The target is a RusA family crossover junction endodeoxyribonuclease from Catenibacterium.

Target sequence: MQFFIKMIPPTITAQEHRIGKYGVYKSPEQKQAYVKLRDAIAPYAPSVPIDHACQLIVKWCFPLNKSHKVDGEYKYTKPDTDNLNKMLKDILEELGFYTNDSRVASEVIEKFWSAVPGIYISLEEL

Starting minibinder sequence: NSKQNMEAIAMSALFIAGPAIRAAKELGLESDEDVKDLTDLLTAFIRFLKGEGDEFTTEESARRAYRRVRRLARRVRRKVRRKRRQ

Structure prediction before any mutation:
């Protein structure tokens, strides 16, 4: 399956914790980012979760700005790709795309400046 | 659904065309006809994704244009490789 979600990708991820708290409590900003992204992905949830090895390809497309005017230029600033994808993979598990994120045996993560902000997701059983 | 499929096709075209065009421009190849054609196709897919036109009305028309993006991008990448060896 593959789809593209038209939205501004989050800049707040699971790695941004309040100082002095354990990792079991996320900040209000992290919770808001999680809920917004989950609600955007929810319409694409399959009826049957993948319970086999799968490949996840994710391309995070951030909006162009004055400093980054070229569509398709790699974005090499925060947020980190692993933090973005950890939040996404938690959401995909919650929404029932797969039974557990350990089913992701192959993962490709890219981050761009784009004329069309959003998130490209491809999830294919191997 | 057809619109969801067309949008995924369009984004796939952007991911292929963008890097090839950028690499060509860095080497002064912006006047090459394949680079120009690839740029026109990229522009058409961007307009479609923004809802600013009706360049693609069916999933088949989007897939046909996508196949052309793939062919042009391969030719442009080949030209970039040749230029870099000079």
């Amino acid at each position: 399956m593959q789809f593209f979600i038209k939205m501004i990708p989050p800049t707040i991820t699971a790695q941004e914790h309040r100082i002095g708290k354990y990792g079991v409590y996320k900040s209000p900003e992290q919770k808001q980012a999680y809920v917004k992204l989950r609600d955007a992905i929810a319409p694409y949830a399959p009826s049957v979760p993948i319970d086999h090895a799968c490949q996840l390809i994710v391309k995070w497309c951030f909006p162009l700005n004055k400093s980054h005017k070229v569509d398709g230029e790699y974005k090499y600033t925060k947020p980190d790709t692993d933090n973005l994808n950890k939040m996404l993979k938690d959401i995909l598990e919650e929404l029932g795309f797969y039974t557990n994120d350990s089913r992701v045996a192959s993962e490709v993560i890219e981050k761009f400046w784009s004329a069309v902000p959003g998130i490209y997701i491809s999830l294919e059983e191997l | 659904n057809s619109k969801q499929n067309m949008e995924a096709i369009a984004m796939s075209a952007l991911f292929i065309a963008g890097p090839a065009i950028r690499a060509a421009k860095e080497l002064g190849l912006e006047s090459d006809e394949d680079v120009k054609d690839l740029t026109d196709l990229l522009t058409a897919f961007i307009r479609f994704l923004k809802g600013e036109g009706d360049e693609f009305t069916t999933e088949e028309s989007a897939r046909r244009a996508y196949r052309r993006v793939r062919r042009l991008a391969r030719r442009v990448r080949r030209k970039v490789r040749r230029k870099r060896r000079q």

All structures and binding effects here are computed predictions, not experimental findings.

## Trial 1: F15A

With F15A, the binder is predicted to bind much more loosely than the starting design. F15, on helix 1, rests against target K59, C61, F112 and Y120. Alanine probably leaves this largely hydrophobic patch unfilled, and the variant cannot be placed reliably on the target. The starting design remains the running best.

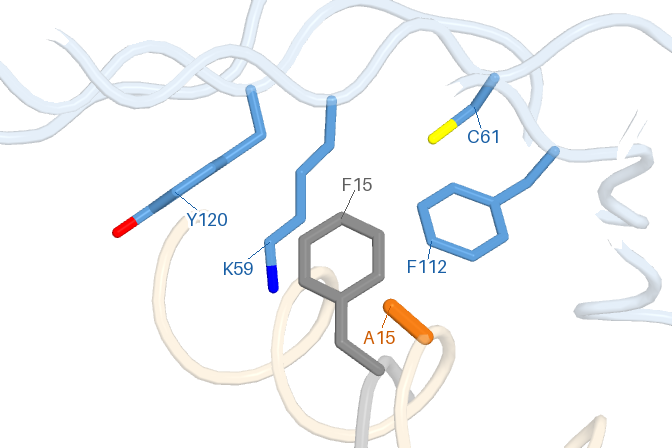
F15A beside target K59, C61, F112 and Y120, with the old side chain gray, the new one orange and target residues blue. The close-ups each come from a single predicted structure, whose polar contacts are dashed; only those that persist from model to model count as bonds in the text.

## Trial 2: F15L

The expectation is that F15L greatly strengthens binding. Leucine keeps target K59, C61 and F112 but gives up Y120. Binder A8 now reaches target F3 and Y120, and binder Q4 hydrogen-bonds to the backbone of target Q2, though some contacts elsewhere lapse. A smaller side chain that is still hydrophobic may let the helix seat better. F15L is carried forward.

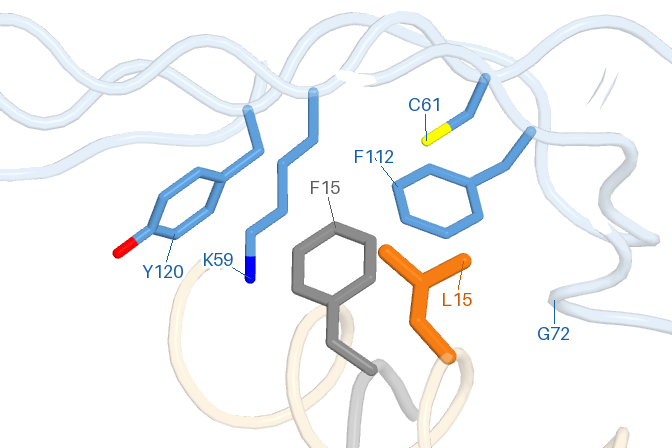
F15L among target K59, C61, F112 and Y120.

## Trial 3: L42K and I46V

L42K with I46V, compared with the running best, is predicted to reduce affinity. On helix 2, K42 gains a salt bridge to target D71. I46 grazes target D71, A115 and V116, whereas valine grazes only V116. The shorter reach may outweigh the new charge pair, but the effects are not separated. Neither is kept.

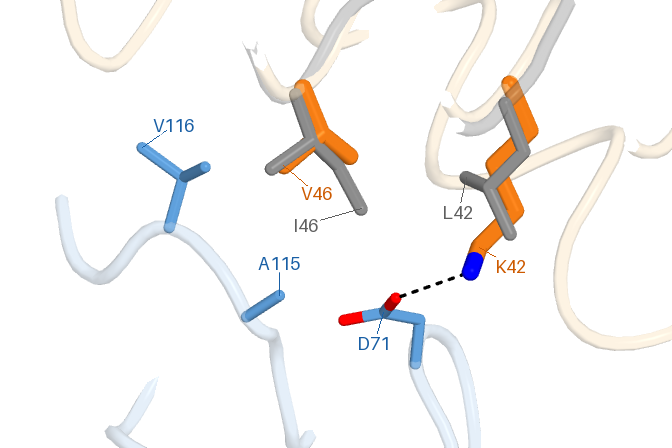
I46V and L42K near target D71, A115 and V116.

## Trial 4: S12A and G18A

With S12A and G18A on helix 1, the binder is modelled as binding more loosely. S12 lightly touches target K59 and Y120, and alanine retains only the touch on Y120. A18 presses on target D71, which glycine only skims, while binder L14 loses its packing there. The added methyl may crowd this target loop. The pair is dropped.

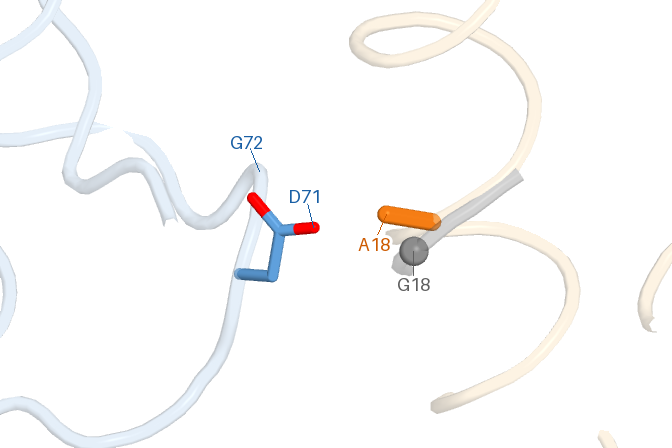
G18A beside target D71 and G72.

## Trial 5: S12A and R22V

The prediction is that S12A with R22V strengthens binding. A12 now settles against target Y120. Further along helix 1, valine trades the arginine's contact with target V70 for G72 and E73, and binder P19 gains target F112. Compact nonpolar side chains seem to fit these surfaces, and both are kept. Since trial 4 shares S12A, G18A is the likelier cause of that loss.

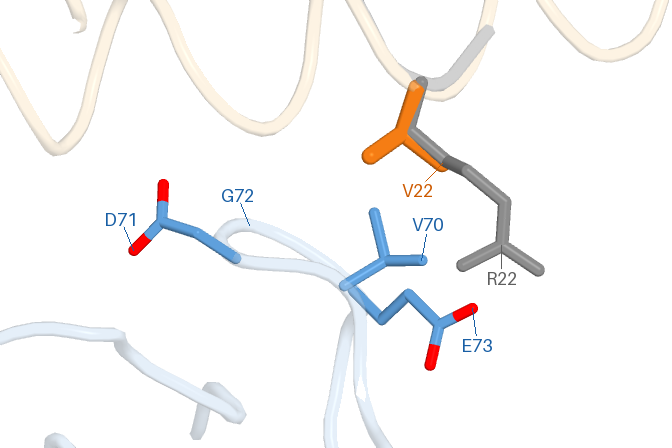
R22V near target V70, D71, G72 and E73, with the old binder laid onto the new pose.

## Trial 6: I9T and A62V

Relative to the running best, I9T with A62V is predicted to enhance affinity. On helix 1, threonine hydrogen-bonds to target Q2, which isoleucine only brushes. Position 62, on helix 3, has no lasting target contact before or after, so any effect is presumably through the binder's own fold. Neither replacement can take sole credit, and both are carried forward.

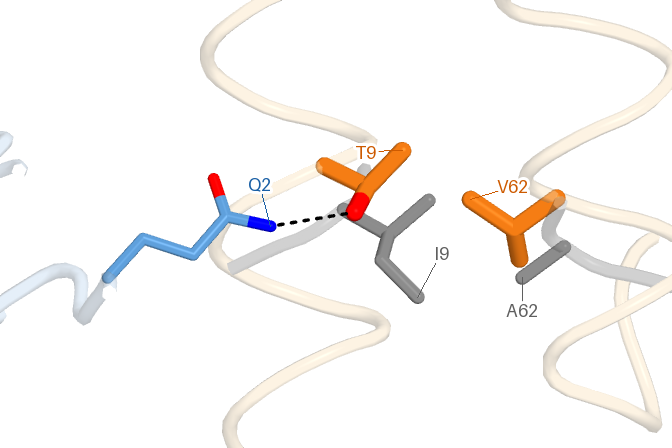
I9T and A62V, shown with target Q2.

## Trial 7: M11Q and I46P

With M11Q and I46P, predicted binding is much looser. On helix 1, glutamine keeps the methionine's contacts with target F4 and C61 and adds a hydrogen bond to target S114. Proline loses the isoleucine's packing against target D71. It may distort helix 2, and burying a polar amide at position 11 may also be costly. Both are discarded.

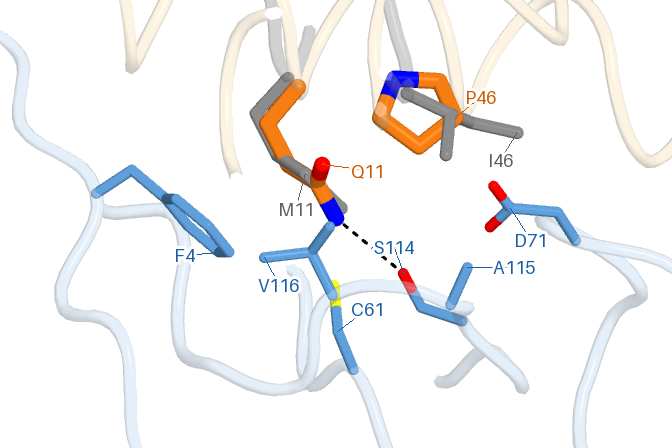
M11Q and I46P with target F4, C61, D71, S114, A115 and V116.

## Trial 8: N5D and L15Q

N5D with L15Q is expected to weaken binding greatly. Beforehand, N5 on helix 1 only skims target Q2, while L15 sits against target K59, C61 and F112. The variant has no dependable bound arrangement. A polar group on the hydrophobic patch is the likelier cause, although it is not isolated. The running best stands.

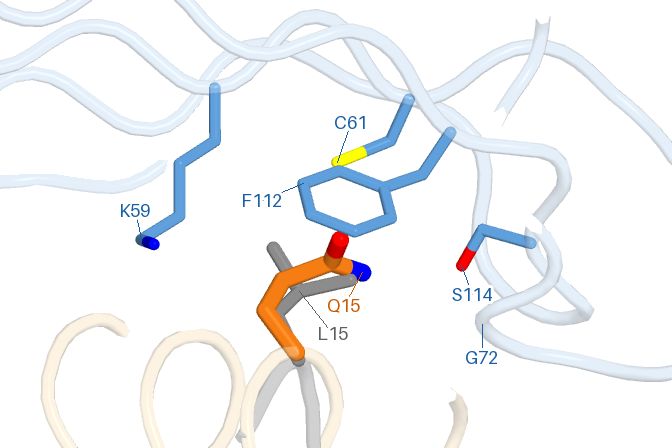
L15Q among target K59, C61, G72, F112 and S114.

## Trial 9: I46V and G51P

I46V with G51P, compared with the running best, is predicted to reduce affinity sharply. I46 lies against target D71, and G51, in a binder loop, makes no steady target contact. The variant's placement is too uncertain to read new contacts. Proline may forbid a turn that glycine allows, compounding the valine's shorter reach. Neither is kept.

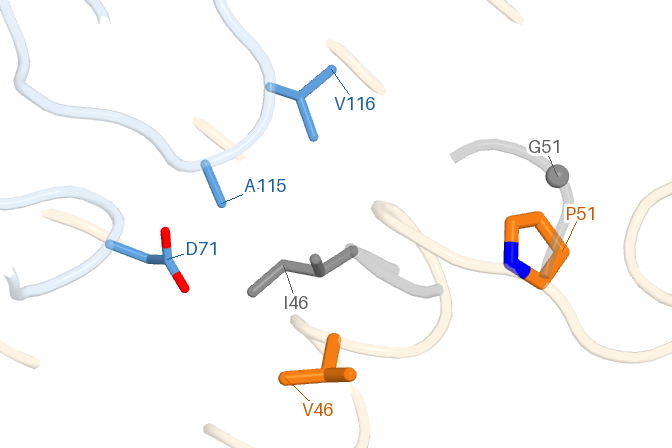
I46V and G51P near target D71, A115 and V116, with the variant laid onto the earlier design's pose.

## Trial 10: N5D and T9I

With N5D and T9I, the binder is predicted to bind about as tightly as the running best. Position 5 loses its faint touch on target Q2, and position 9 loses its hydrogen bond to that residue. Binder M11 and L15 gain packing against target Y120, which may compensate, or the bond may simply matter little. N5 and T9 stay.

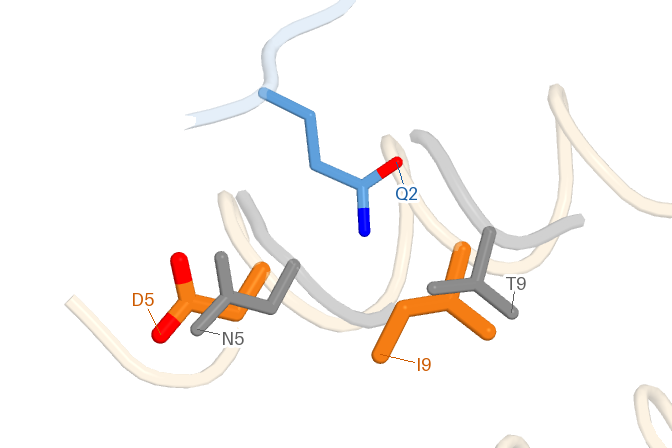
T9I and N5D beside target Q2.

## Trial 11: L14V and L42K

The expectation is that L14V with L42K strengthens binding. Lysine turns a marginal contact with target D71 into a salt bridge. On helix 1, position 14 shifts from grazing target G72 and S114 to grazing D71. A positive charge plausibly suits this acidic spot, but L42K also appears in the unfavorable trial 3, so its partner or the surrounding sequence seems to matter. Both replacements join the running best.

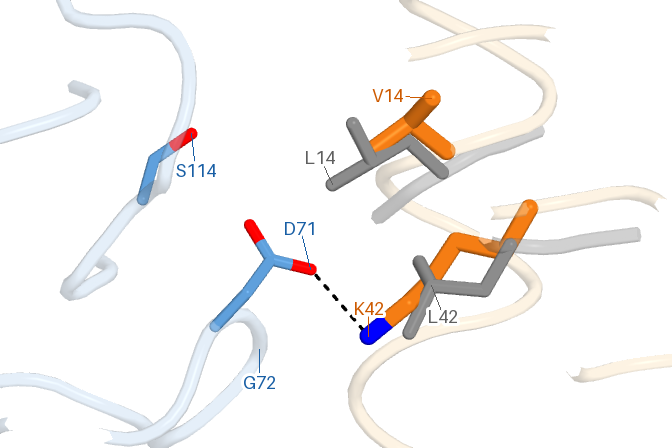
L14V and L42K near target D71, G72 and S114.

## Trial 12: A12Q and L15F

Against the running best, A12Q with L15F is predicted to reduce affinity greatly. Q12 adds hydrogen bonds to target Q2 and Y120, and F15 meets the same target residues as leucine. However, binder T9 loses its bond to target Q2, and binder M11 loses target C61. Extra bulk may disturb the seating of helix 1, consistent with trial 2. Both are dropped.

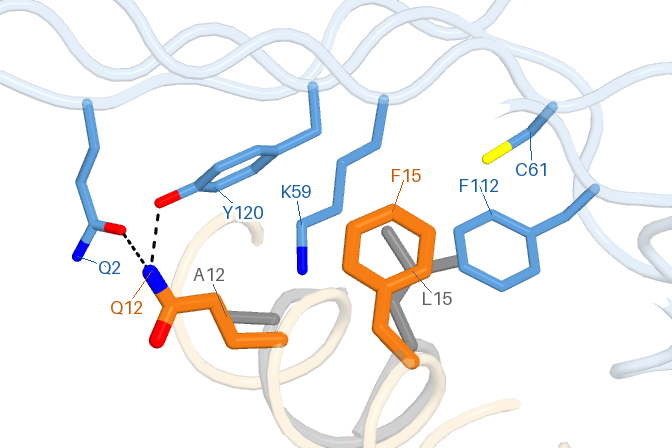
L15F and A12Q with target Q2, K59, C61, F112 and Y120.

## Trial 13: P19Y

With P19Y, modelled binding is much looser. Proline nestles against target Y74 and F112, whereas tyrosine holds only Y74. Nearby, binder L15 loses target Y120 and binder V22 loses target G72. The large ring probably cannot fit where the compact proline does. P19 stays.

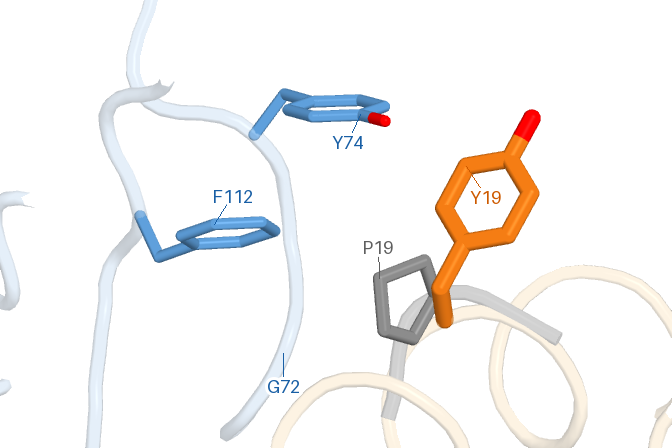
P19Y beside target G72, Y74 and F112.

## Trial 14: L15Y and K50Y

The prediction is that L15Y with K50Y weakens binding. Y15 keeps target K59 and Y120 but loses C61 and F112. On helix 2, Y50 hydrogen-bonds to the backbone of target A115, which lysine only brushes. That bond apparently does not repay the poorer hydrophobic fit at position 15. Neither is carried forward.

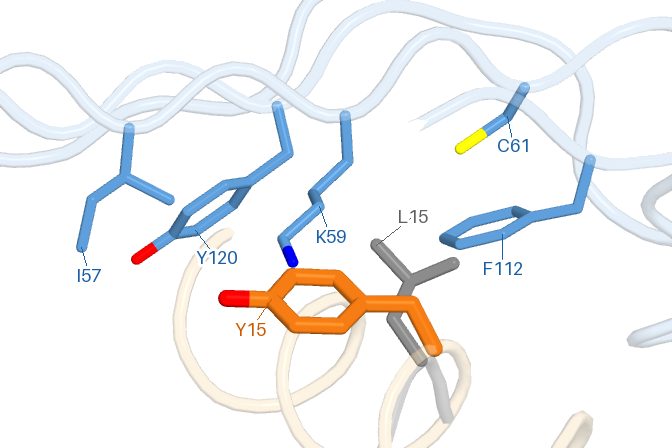
L15Y among target I57, K59, C61, F112 and Y120.

## Trial 15: V22I

V22I, compared with the running best, is predicted to roughly preserve affinity. Isoleucine keeps target G72 and E73 and adds V70, while binder L15 loses target Y120. This loop seems to accept an extra carbon without rewarding it. V22 stays.

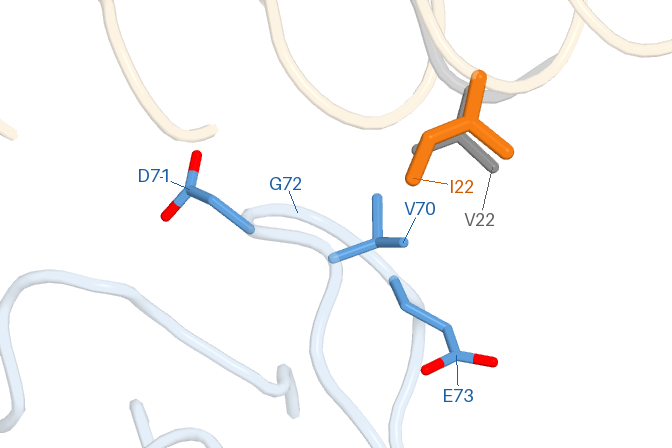
V22I beside target V70, D71, G72 and E73.

## Trial 16: G18T and K42N

With G18T and K42N, the binder is predicted to bind much more loosely. Asparagine gives up the salt bridge to target D71, and threonine presses against that residue where glycine hardly touches it. Binder L15 also loses target C61, and binder P19 loses target Y74. Lost charge pairing and crowding could both contribute. The pair is discarded.

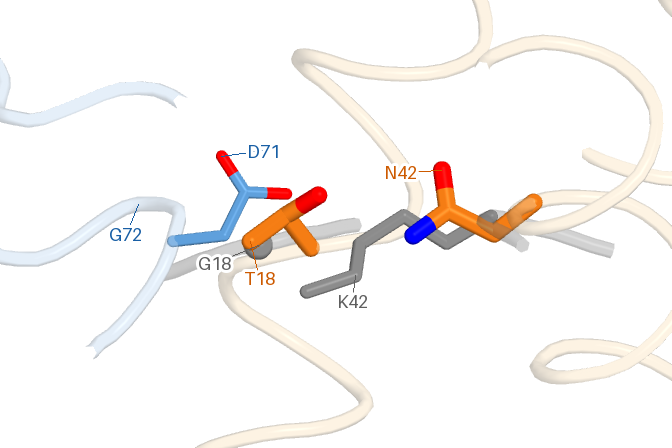
G18T and K42N near target D71 and G72.

## Trial 17: A8N and L15V

A8N with L15V is expected to weaken binding greatly. On helix 1, A8 lies against target Q2 and F3, whereas asparagine hydrogen-bonds to the backbone of target F4. V15 exchanges target K59 for F4. The binder shifts, breaking its E7 salt bridge to target K6 and its Q4 contacts with target F3 and Y44. Those losses probably outweigh the gains, and neither replacement is kept.

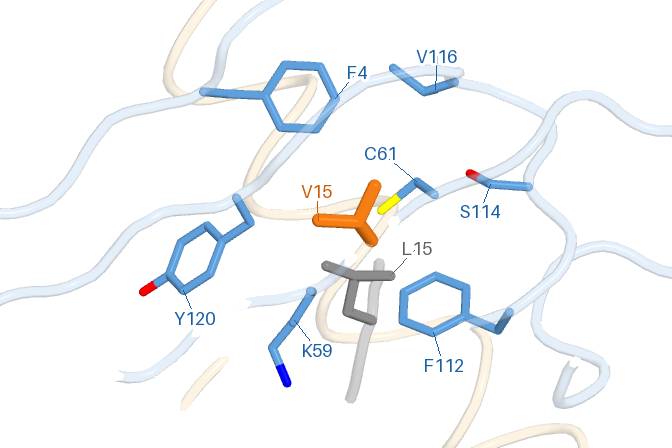
L15V among target F4, K59, C61, F112 and Y120.

## Trial 18: T9I and L27V

Relative to the running best, T9I with L27V is predicted to leave affinity about the same. Position 27, on helix 1, has no lasting target contact as either residue. Isoleucine again removes the hydrogen bond to target Q2 without evident cost, which suggests that A62V may have mattered in trial 6. The running best is unchanged.

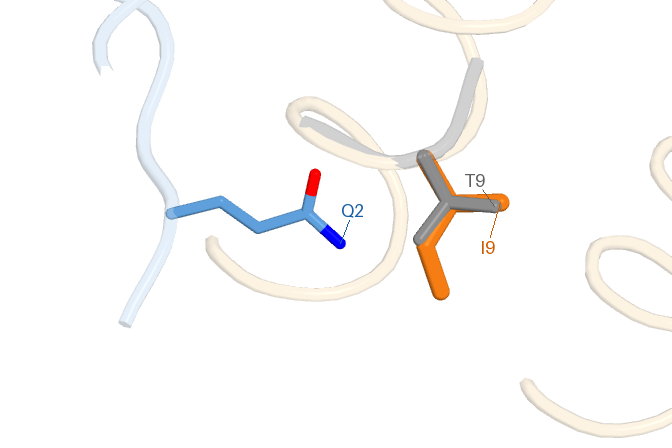
T9I beside target Q2.

## Overall best design

The best design comes from trial 11 and is predicted to bind much more tightly than the start, with a confidently modelled interface. It carries I9T, S12A, L14V, F15L, R22V, L42K and A62V.

Final sequence: NSKQNMEATAMAAVLIAGPAIVAAKELGLESDEDVKDLTDLKTAFIRFLKGEGDEFTTEESVRRAYRRVRRLARRVRRKVRRKRRQ

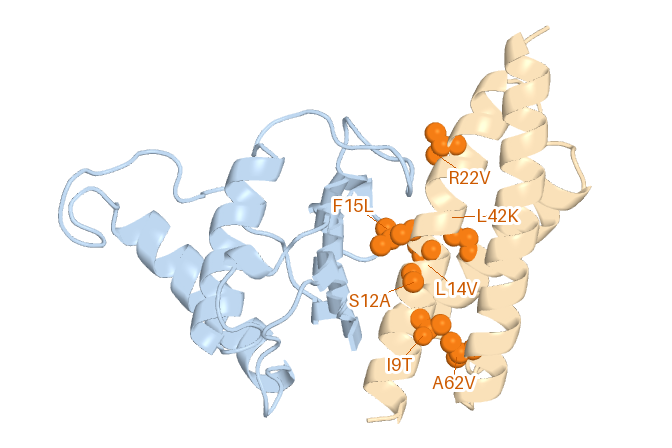
The final complex, with the target pale blue, the binder pale orange and the side chains that differ from the start as orange spheres.

## What the target wants

The predictions favor a closely seated helix 1 with a medium-sized hydrophobic side chain at position 15, against target K59, C61, F112 and Y120. Single replacements there put leucine well above phenylalanine, and phenylalanine well above alanine. Compact residues are favored around it: P19 against target Y74 and F112, valine or isoleucine at 22 against target G72 and E73, and, judging from paired replacements, A8, A12 and G18.

The favored design also places M11 against target F4, C61 and V116, and Q4 against target F3 and Y44. Salt bridges join binder E7 to target K6 and binder K42 to target D71. On helix 2, hydrophobic I46 and L49 cover the target loop at A115 and V116, and L49 makes a backbone hydrogen bond to target K6. Position 9 appears to accept threonine or isoleucine.

The predictions argue against tiny, polar or aromatic residues at 15 and a large ring at 19. Less certainly, they disfavor added bulk at 8, 12 or 18, valine at 46, and proline at 46 or 51. An added hydrogen bond is not enough to improve predicted binding when the fit of helix 1 suffers.